A phenylalanine stands out in the helical site studied here on RNA polymerase subunit sigma-70 from Bacilli. Its ring belongs to a nonpolar patch, shared with leucines and alanines, that is bordered by lysines, arginines and a glutamate.

The target sequence is: MPLIPELDEKKTIKNVKYFFEVEFPAIQNMAHVAYVDIKSPVISGMPSVHGVDNSNEEKLTAHAQAKDLLAKVLQSCSGLDREHRHVLELRYFKKLSWTAIEDLTGYNNTHNWERCNEALLQFSWAFADVEDLRVFKDSQKNE

The starting minibinder, 65 residues long, is: MDELERILADPEISGPVQFLIEAFRDDLTPEQRDEIFRLYKRVKKEGADPVLVVQLIDELVKENQ

Backbone model:
Amino acid sequence: MPLIPELDEKKTIKNVKYFFEVEFPAIQNMAHVAYVDIKSPVISGMPSVHGVDNSNEEKLTAHAQAKDLLAKVLQSCSGLDREHRHVLELRYFKKLSWTAIEDLTGYNNTHNWERCNEALLQFSWAFADVEDLRVFKDSQKNE
Amino acid sequence: MDELERILADPEISGPVQFLIEAFRDDLTPEQRDEIFRLYKRVKKEGADPVLVVQLIDELVKENQ
Repeated sequence: MPLIPELDEKKTIKNVKYFFEVEFPAIQNMAHVAYVDIKSPVISGMPSVHGVDNSNEEKLTAHAQAKDLLAKVLQSCSGLDREHRHVLELRYFKKLSWTAIEDLTGYNNTHNWERCNEALLQFSWAFADVEDLRVFKDSQKNE
Repeated sequence: MDELERILADPEISGPVQFLIEAFRDDLTPEQRDEIFRLYKRVKKEGADPVLVVQLIDELVKENQ
């Protein structure tokens, strides 16, 4: 082990952005799906008299897992200071444009963008025990 | 309208408070919902950090598990 790996901030930020843009909305949808929606005929699709109970049990388990994961995402955000947490929430939870965030916060787009990227990095450390989004530079990269 | 619906009706609700209530409302007792609502009103009145409400909801949900 020649060196302790250094964090690749750009790749880490990219992973966290992908998580909040793609994975987190899916988690939210699964966490908020009502039991009635899980039992819809569209979900069961295939003709099956007795298979429905197993399919519905799998969907209810996925629903419960999504709720747990959602709570863990929000717990990781709770560790950020108020300014970093607020910008991240406006961008990725409220899905506001940078212009709207500028109007709400009174800071310019560059400031908010930088604070948000810092928040994404801090989130990656707080969330690592749930899903490790961090990317470390290869200690041999000078090859 | 129950206390959680009153919170959800606030157009200034923070994302995390909204998401936790929407996901866990059925896991909260009436007494816990009232406790959350009382804290929410105080946080709004005093301009305090909404994370305090997030932390309370998380604690109450864990107690019920």

All structures and outcomes are computed rather than measured, with each edit judged from a predicted model of the interface.

At the start, the binder's helix 2 lays P16, F19, L20 and F24 along the patch, while its D27 pairs with target K67. Binder A48 and D49, in a loop, and V51, in helix 4, cover the region around target R82 and R85. Each variant is built on the best design so far, the incumbent, and compared with it.

A23I is predicted to be severely damaging. Binder A23, in helix 2, only grazes target A31, H32, K67 and L70, and with isoleucine the binder cannot be placed reliably. The larger, branched side chain may crowd this spot.

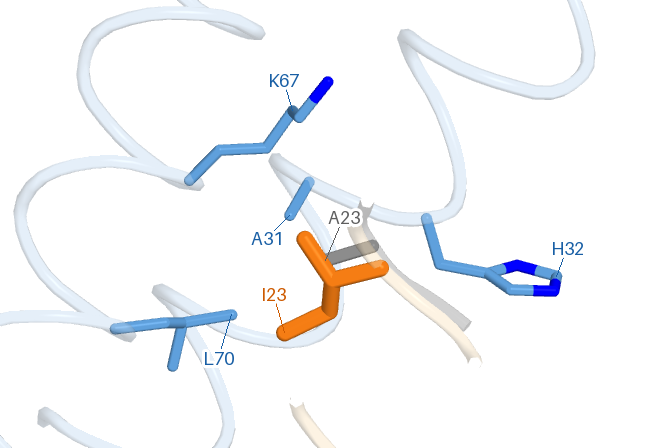
A23I beside target A31, H32, K67 and L70, with the old side chain gray, the new one orange and target residues blue. In every panel, a dashed line is a polar contact in that particular model; the text counts only contacts that most of the models share.

A48T leaves predicted binding essentially unchanged. This loop residue hydrogen-bonds to target R82 through its backbone, which threonine does just as alanine does. The starting design remains the incumbent.

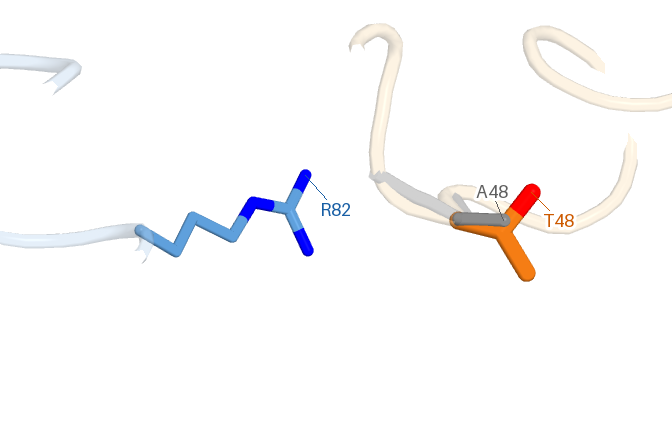
A48T with target R82.

P16M is predicted to be advantageous and becomes the incumbent. The proline in helix 2 rests against target L74, E89 and F93. Methionine keeps these neighbors and extends to C77 and R85, while binder S14 and the backbone of G15 gain hydrogen bonds to target E89. A long, flexible nonpolar chain probably fills the space better, and removing proline may let the nearby backbone settle.

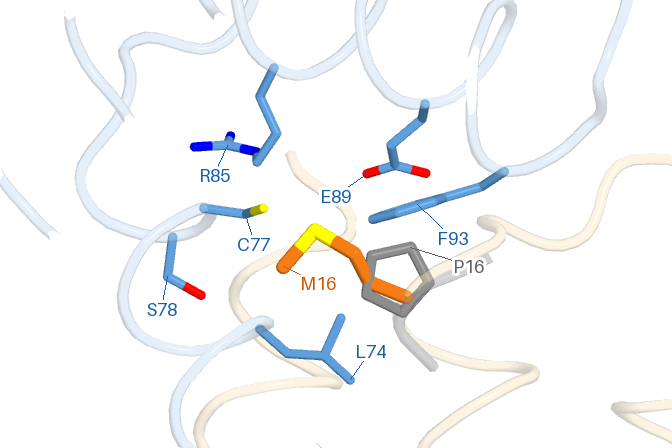
P16M among target L74, C77, S78, R85, E89 and F93.

A48D is predicted to be tolerated, with no real gain, and is not kept. A negative charge near target R82 might seem attractive, but the model shows the same backbone hydrogen bond and no new salt bridge.

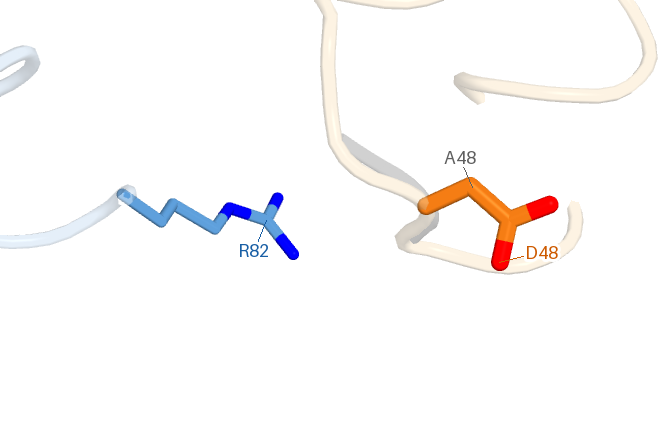
A48D beside target R82.

D58A comes out behind in the prediction. The aspartate in helix 4 lightly brushes target A71 and Q75, whereas alanine makes no consistent contact. Even that marginal reach appears to be worth something.

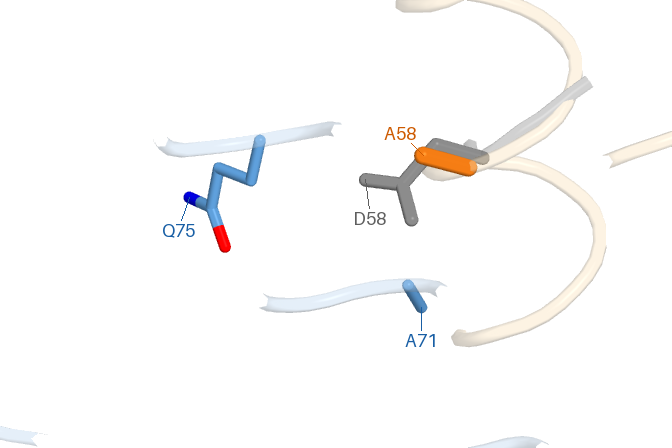
D58A with target A71 and Q75.

F19V+V54N is computed to be strongly unfavorable. In helix 2, binder F19 lies against target F24, Q28, L74 and F93. Valine keeps the first two and adds L70, but gives up L74 and F93. In helix 4, N54 turns a faint contact with target S78 into a hydrogen bond. Other contacts shift too: some appear, but the backbone bonds from binder G47 and A48 to target R82 vanish. Losing the aromatic ring is a plausible cost, though the two edits cannot be separated here.

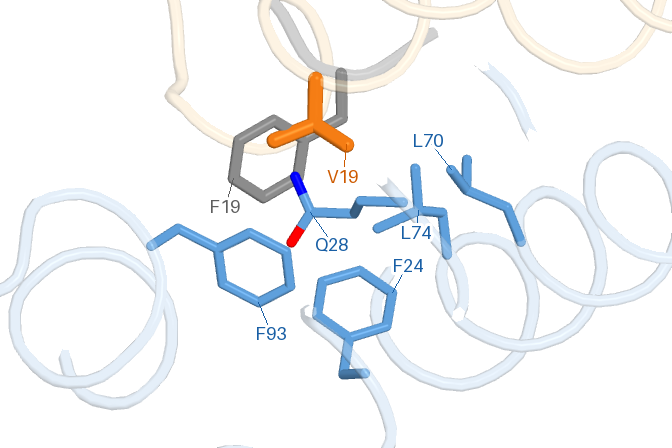
F19V among target F24, Q28, L70, L74 and F93.

With M16R, predicted binding is sharply reduced. Methionine nestles among target L74, C77, R85, E89 and F93, while the arginine variant yields no trustworthy complex. Although E89 offers an opposite charge, burying a guanidinium group beside nonpolar residues and R85 is probably too costly.

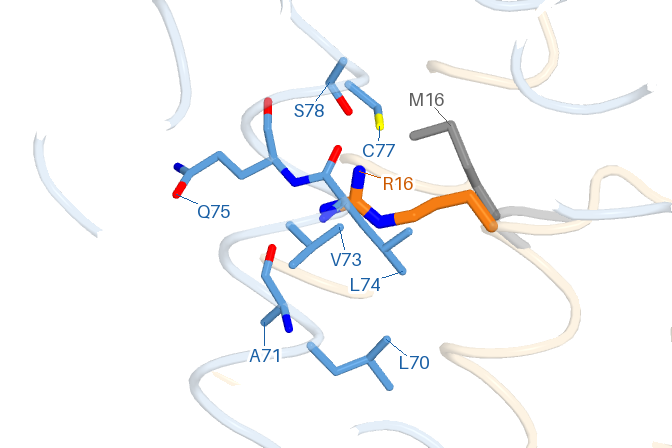
M16R laid onto the earlier design's pose, near target L70, A71, L74, C77 and S78.

A48R comes out about level in the prediction and is not carried forward. The backbone bond to target R82 survives even with a like charge. New contacts appear farther away, from binder E22 to target H32 and from binder D26 to target Y35, without a net benefit.

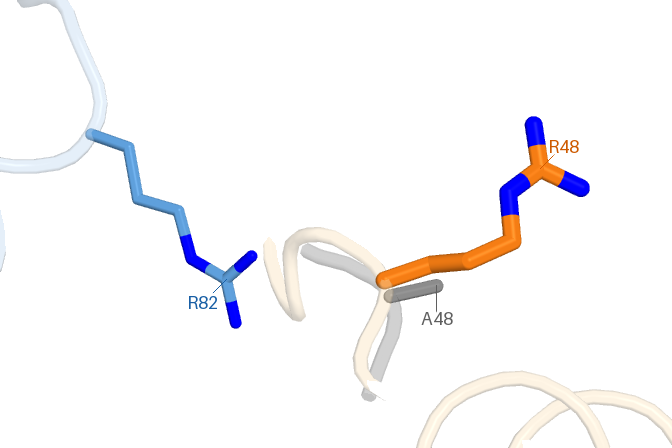
A48R next to target R82.

A23V is expected to give a weaker binder. Valine presses on target K67 and L70, which alanine only skims, and binder F19 picks up L70. However, binder G15 loses its bond to target E89, and binder E22 leaves target H32. The added bulk may nudge helix 2, trading one contact for another.

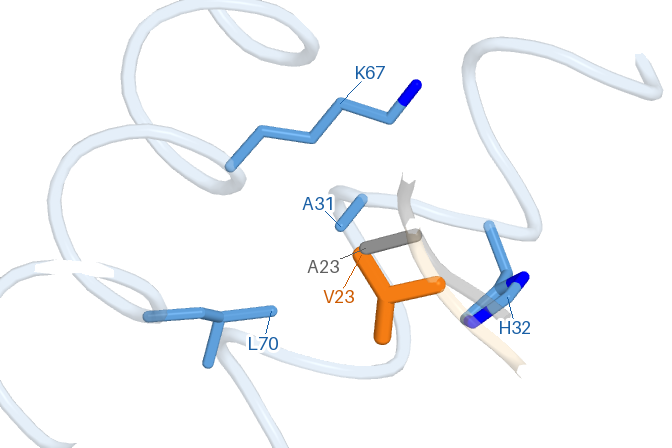
A23V with target A31, H32, K67 and L70.

I13V is computed to be neutral, so the incumbent stands. Either residue at this loop position bonds to target K94 through its backbone, suggesting that the extra methyl group matters little. A new hydrogen bond from binder Q18 to K94 brings no clear gain.

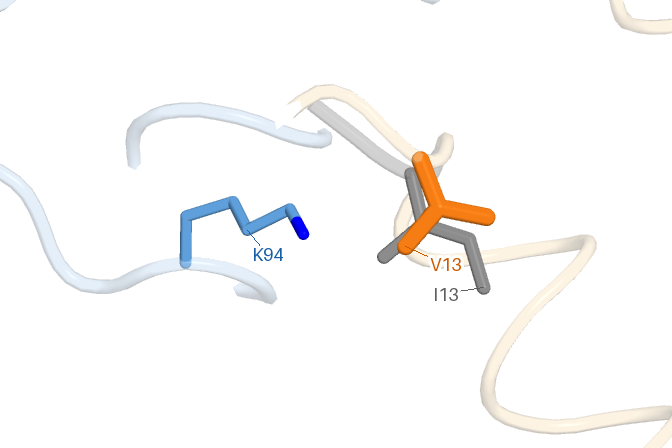
I13V beside target K94.

With G15N, predicted binding is improved, and the edit joins P16M in the incumbent. Glycine in helix 2 offers only a backbone bond to target E89. Asparagine retains it, fits against target E89, F93 and K94, and hydrogen-bonds to K94. A small amide seems well suited to this border between nonpolar and charged surface.

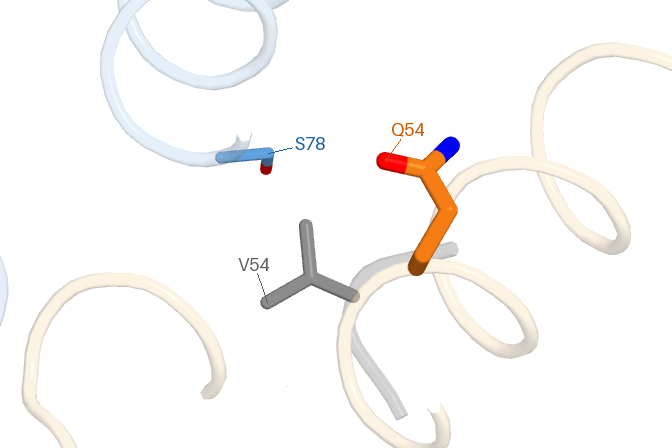
G15N with target E89, F93 and K94.

F19L is predicted to be damaging. Leucine still meets target Q28 and F93 but loses target F24 and L74, and the hydrogen bond from binder N15 to target K94 disappears. Binder M16 gains a backbone bond to target E89, which does not compensate. Hydrophobicity alone seems insufficient where a broad ring spans the patch.

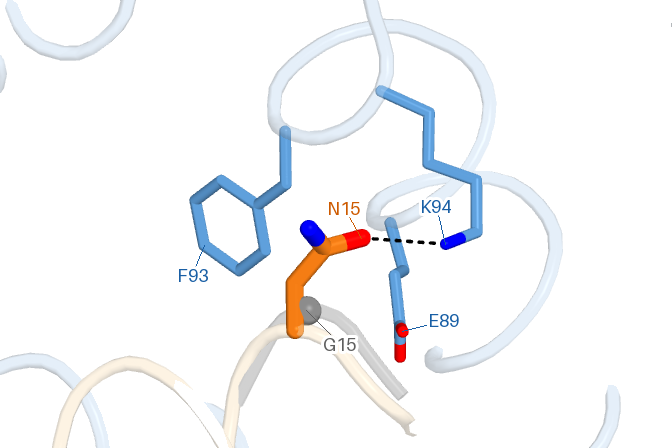
F19L among target F24, Q28, H32, L70, L74 and F93.

S14K comes out far behind in the prediction. The loop serine hydrogen-bonds to target E89, and with lysine the model finds no dependable binding arrangement. Lysine could in principle pair with glutamate, but the short hydroxyl side chain probably suits the geometry better.

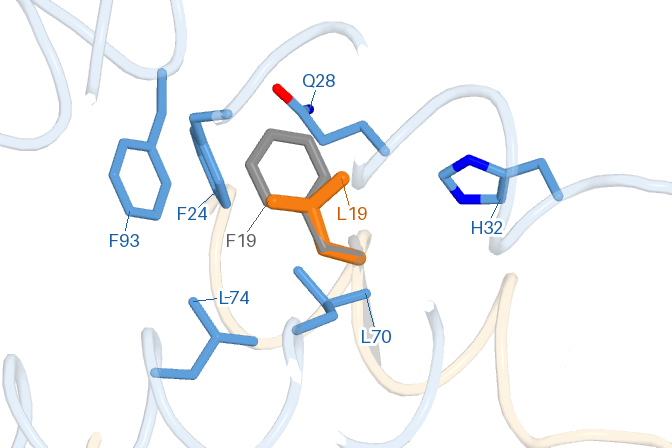
S14K laid onto the earlier design's pose, with target E89.

A23M is computed to be unfavorable. Methionine replaces alanine's light touches with packing against target A31, K67 and L70, plus a backbone bond to K67. These added contacts do not explain the decline, and the incumbent keeps its alanine.

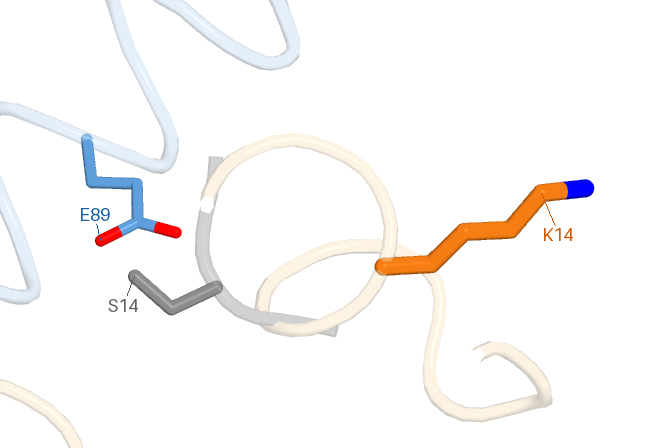
A23M among target A31, H32, K67, L70, A71 and L74.

A23V+D58L is predicted to be advantageous and becomes the incumbent. Valine sits against target A31, H32, K67 and L70, where alanine makes only glancing contact. In helix 4, leucine covers target A71 and Q75, whereas aspartate scarcely reaches A71. Binder N15 loses its packing against target K94. Since A23V alone is unfavorable on an earlier incumbent, leucine's nonpolar reach is a plausible source of the gain. However, D58L is never tried alone, and the edits may depend on each other or on N15.

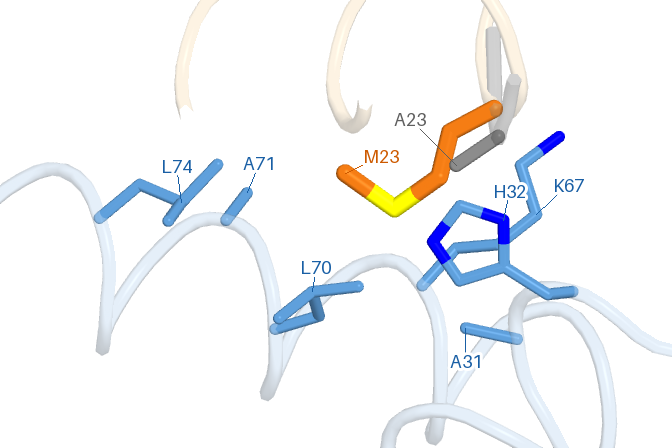
A23V, from A23V+D58L, with target A31, H32, K67 and L70.



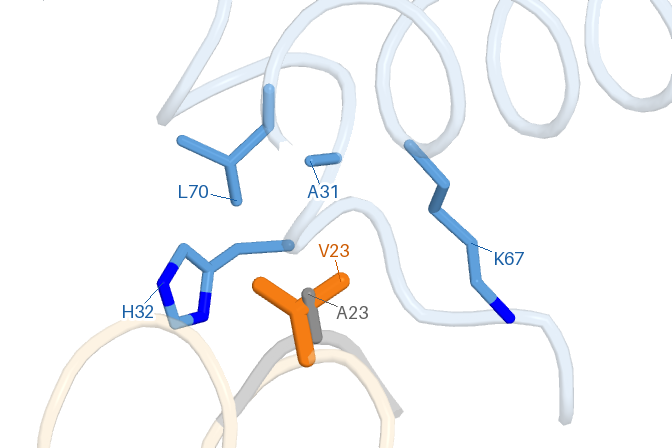
A23V in close-up with target A31, H32, K67 and L70.

The best design overall carries G15N+P16M+A23V+D58L. It is expected to be a much stronger binder than the start, and its interface is modelled with confidence.

Its sequence is: MDELERILADPEISNMVQFLIEVFRDDLTPEQRDEIFRLYKRVKKEGADPVLVVQLILELVKENQ

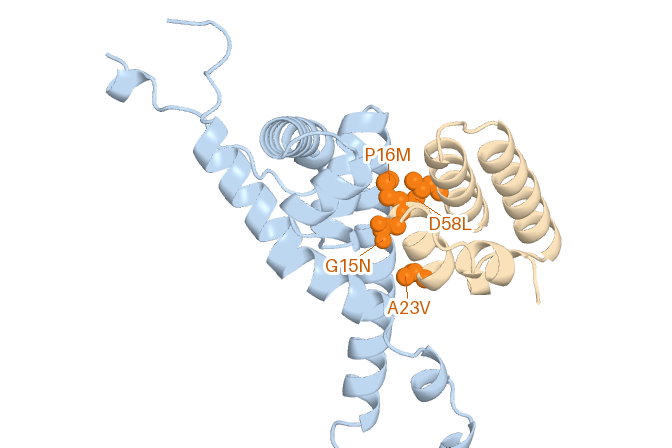
The whole final complex, with the target pale blue, the binder pale orange and the side chains that differ from the start as orange spheres.

The predictions favor a binder whose helix 2 carries the nonpolar core: a long, uncharged side chain such as M16 against target L74, C77 and F93, and an aromatic F19 across target F24, Q28 and F93, supported by binder L20 and F24. Beside that core they favor small polar residues, with S14 bonding to target E89 and N15 resting on target F93. Binder V23 is favored only in the company of L58, which extends the packing over target A71 and Q75. Salt bridges from binder D27 to target K67 and from binder D49 to target R85 persist, though no variant tests them. Binder positions 13 and 48 make their contacts through the backbone and tolerate the substitutions tried.

The predictions argue against long, positively charged side chains at binder positions 14 and 16, a smaller aliphatic residue at 19, enlarging 23 on its own, a polar amide at 54, and trimming 58 to alanine.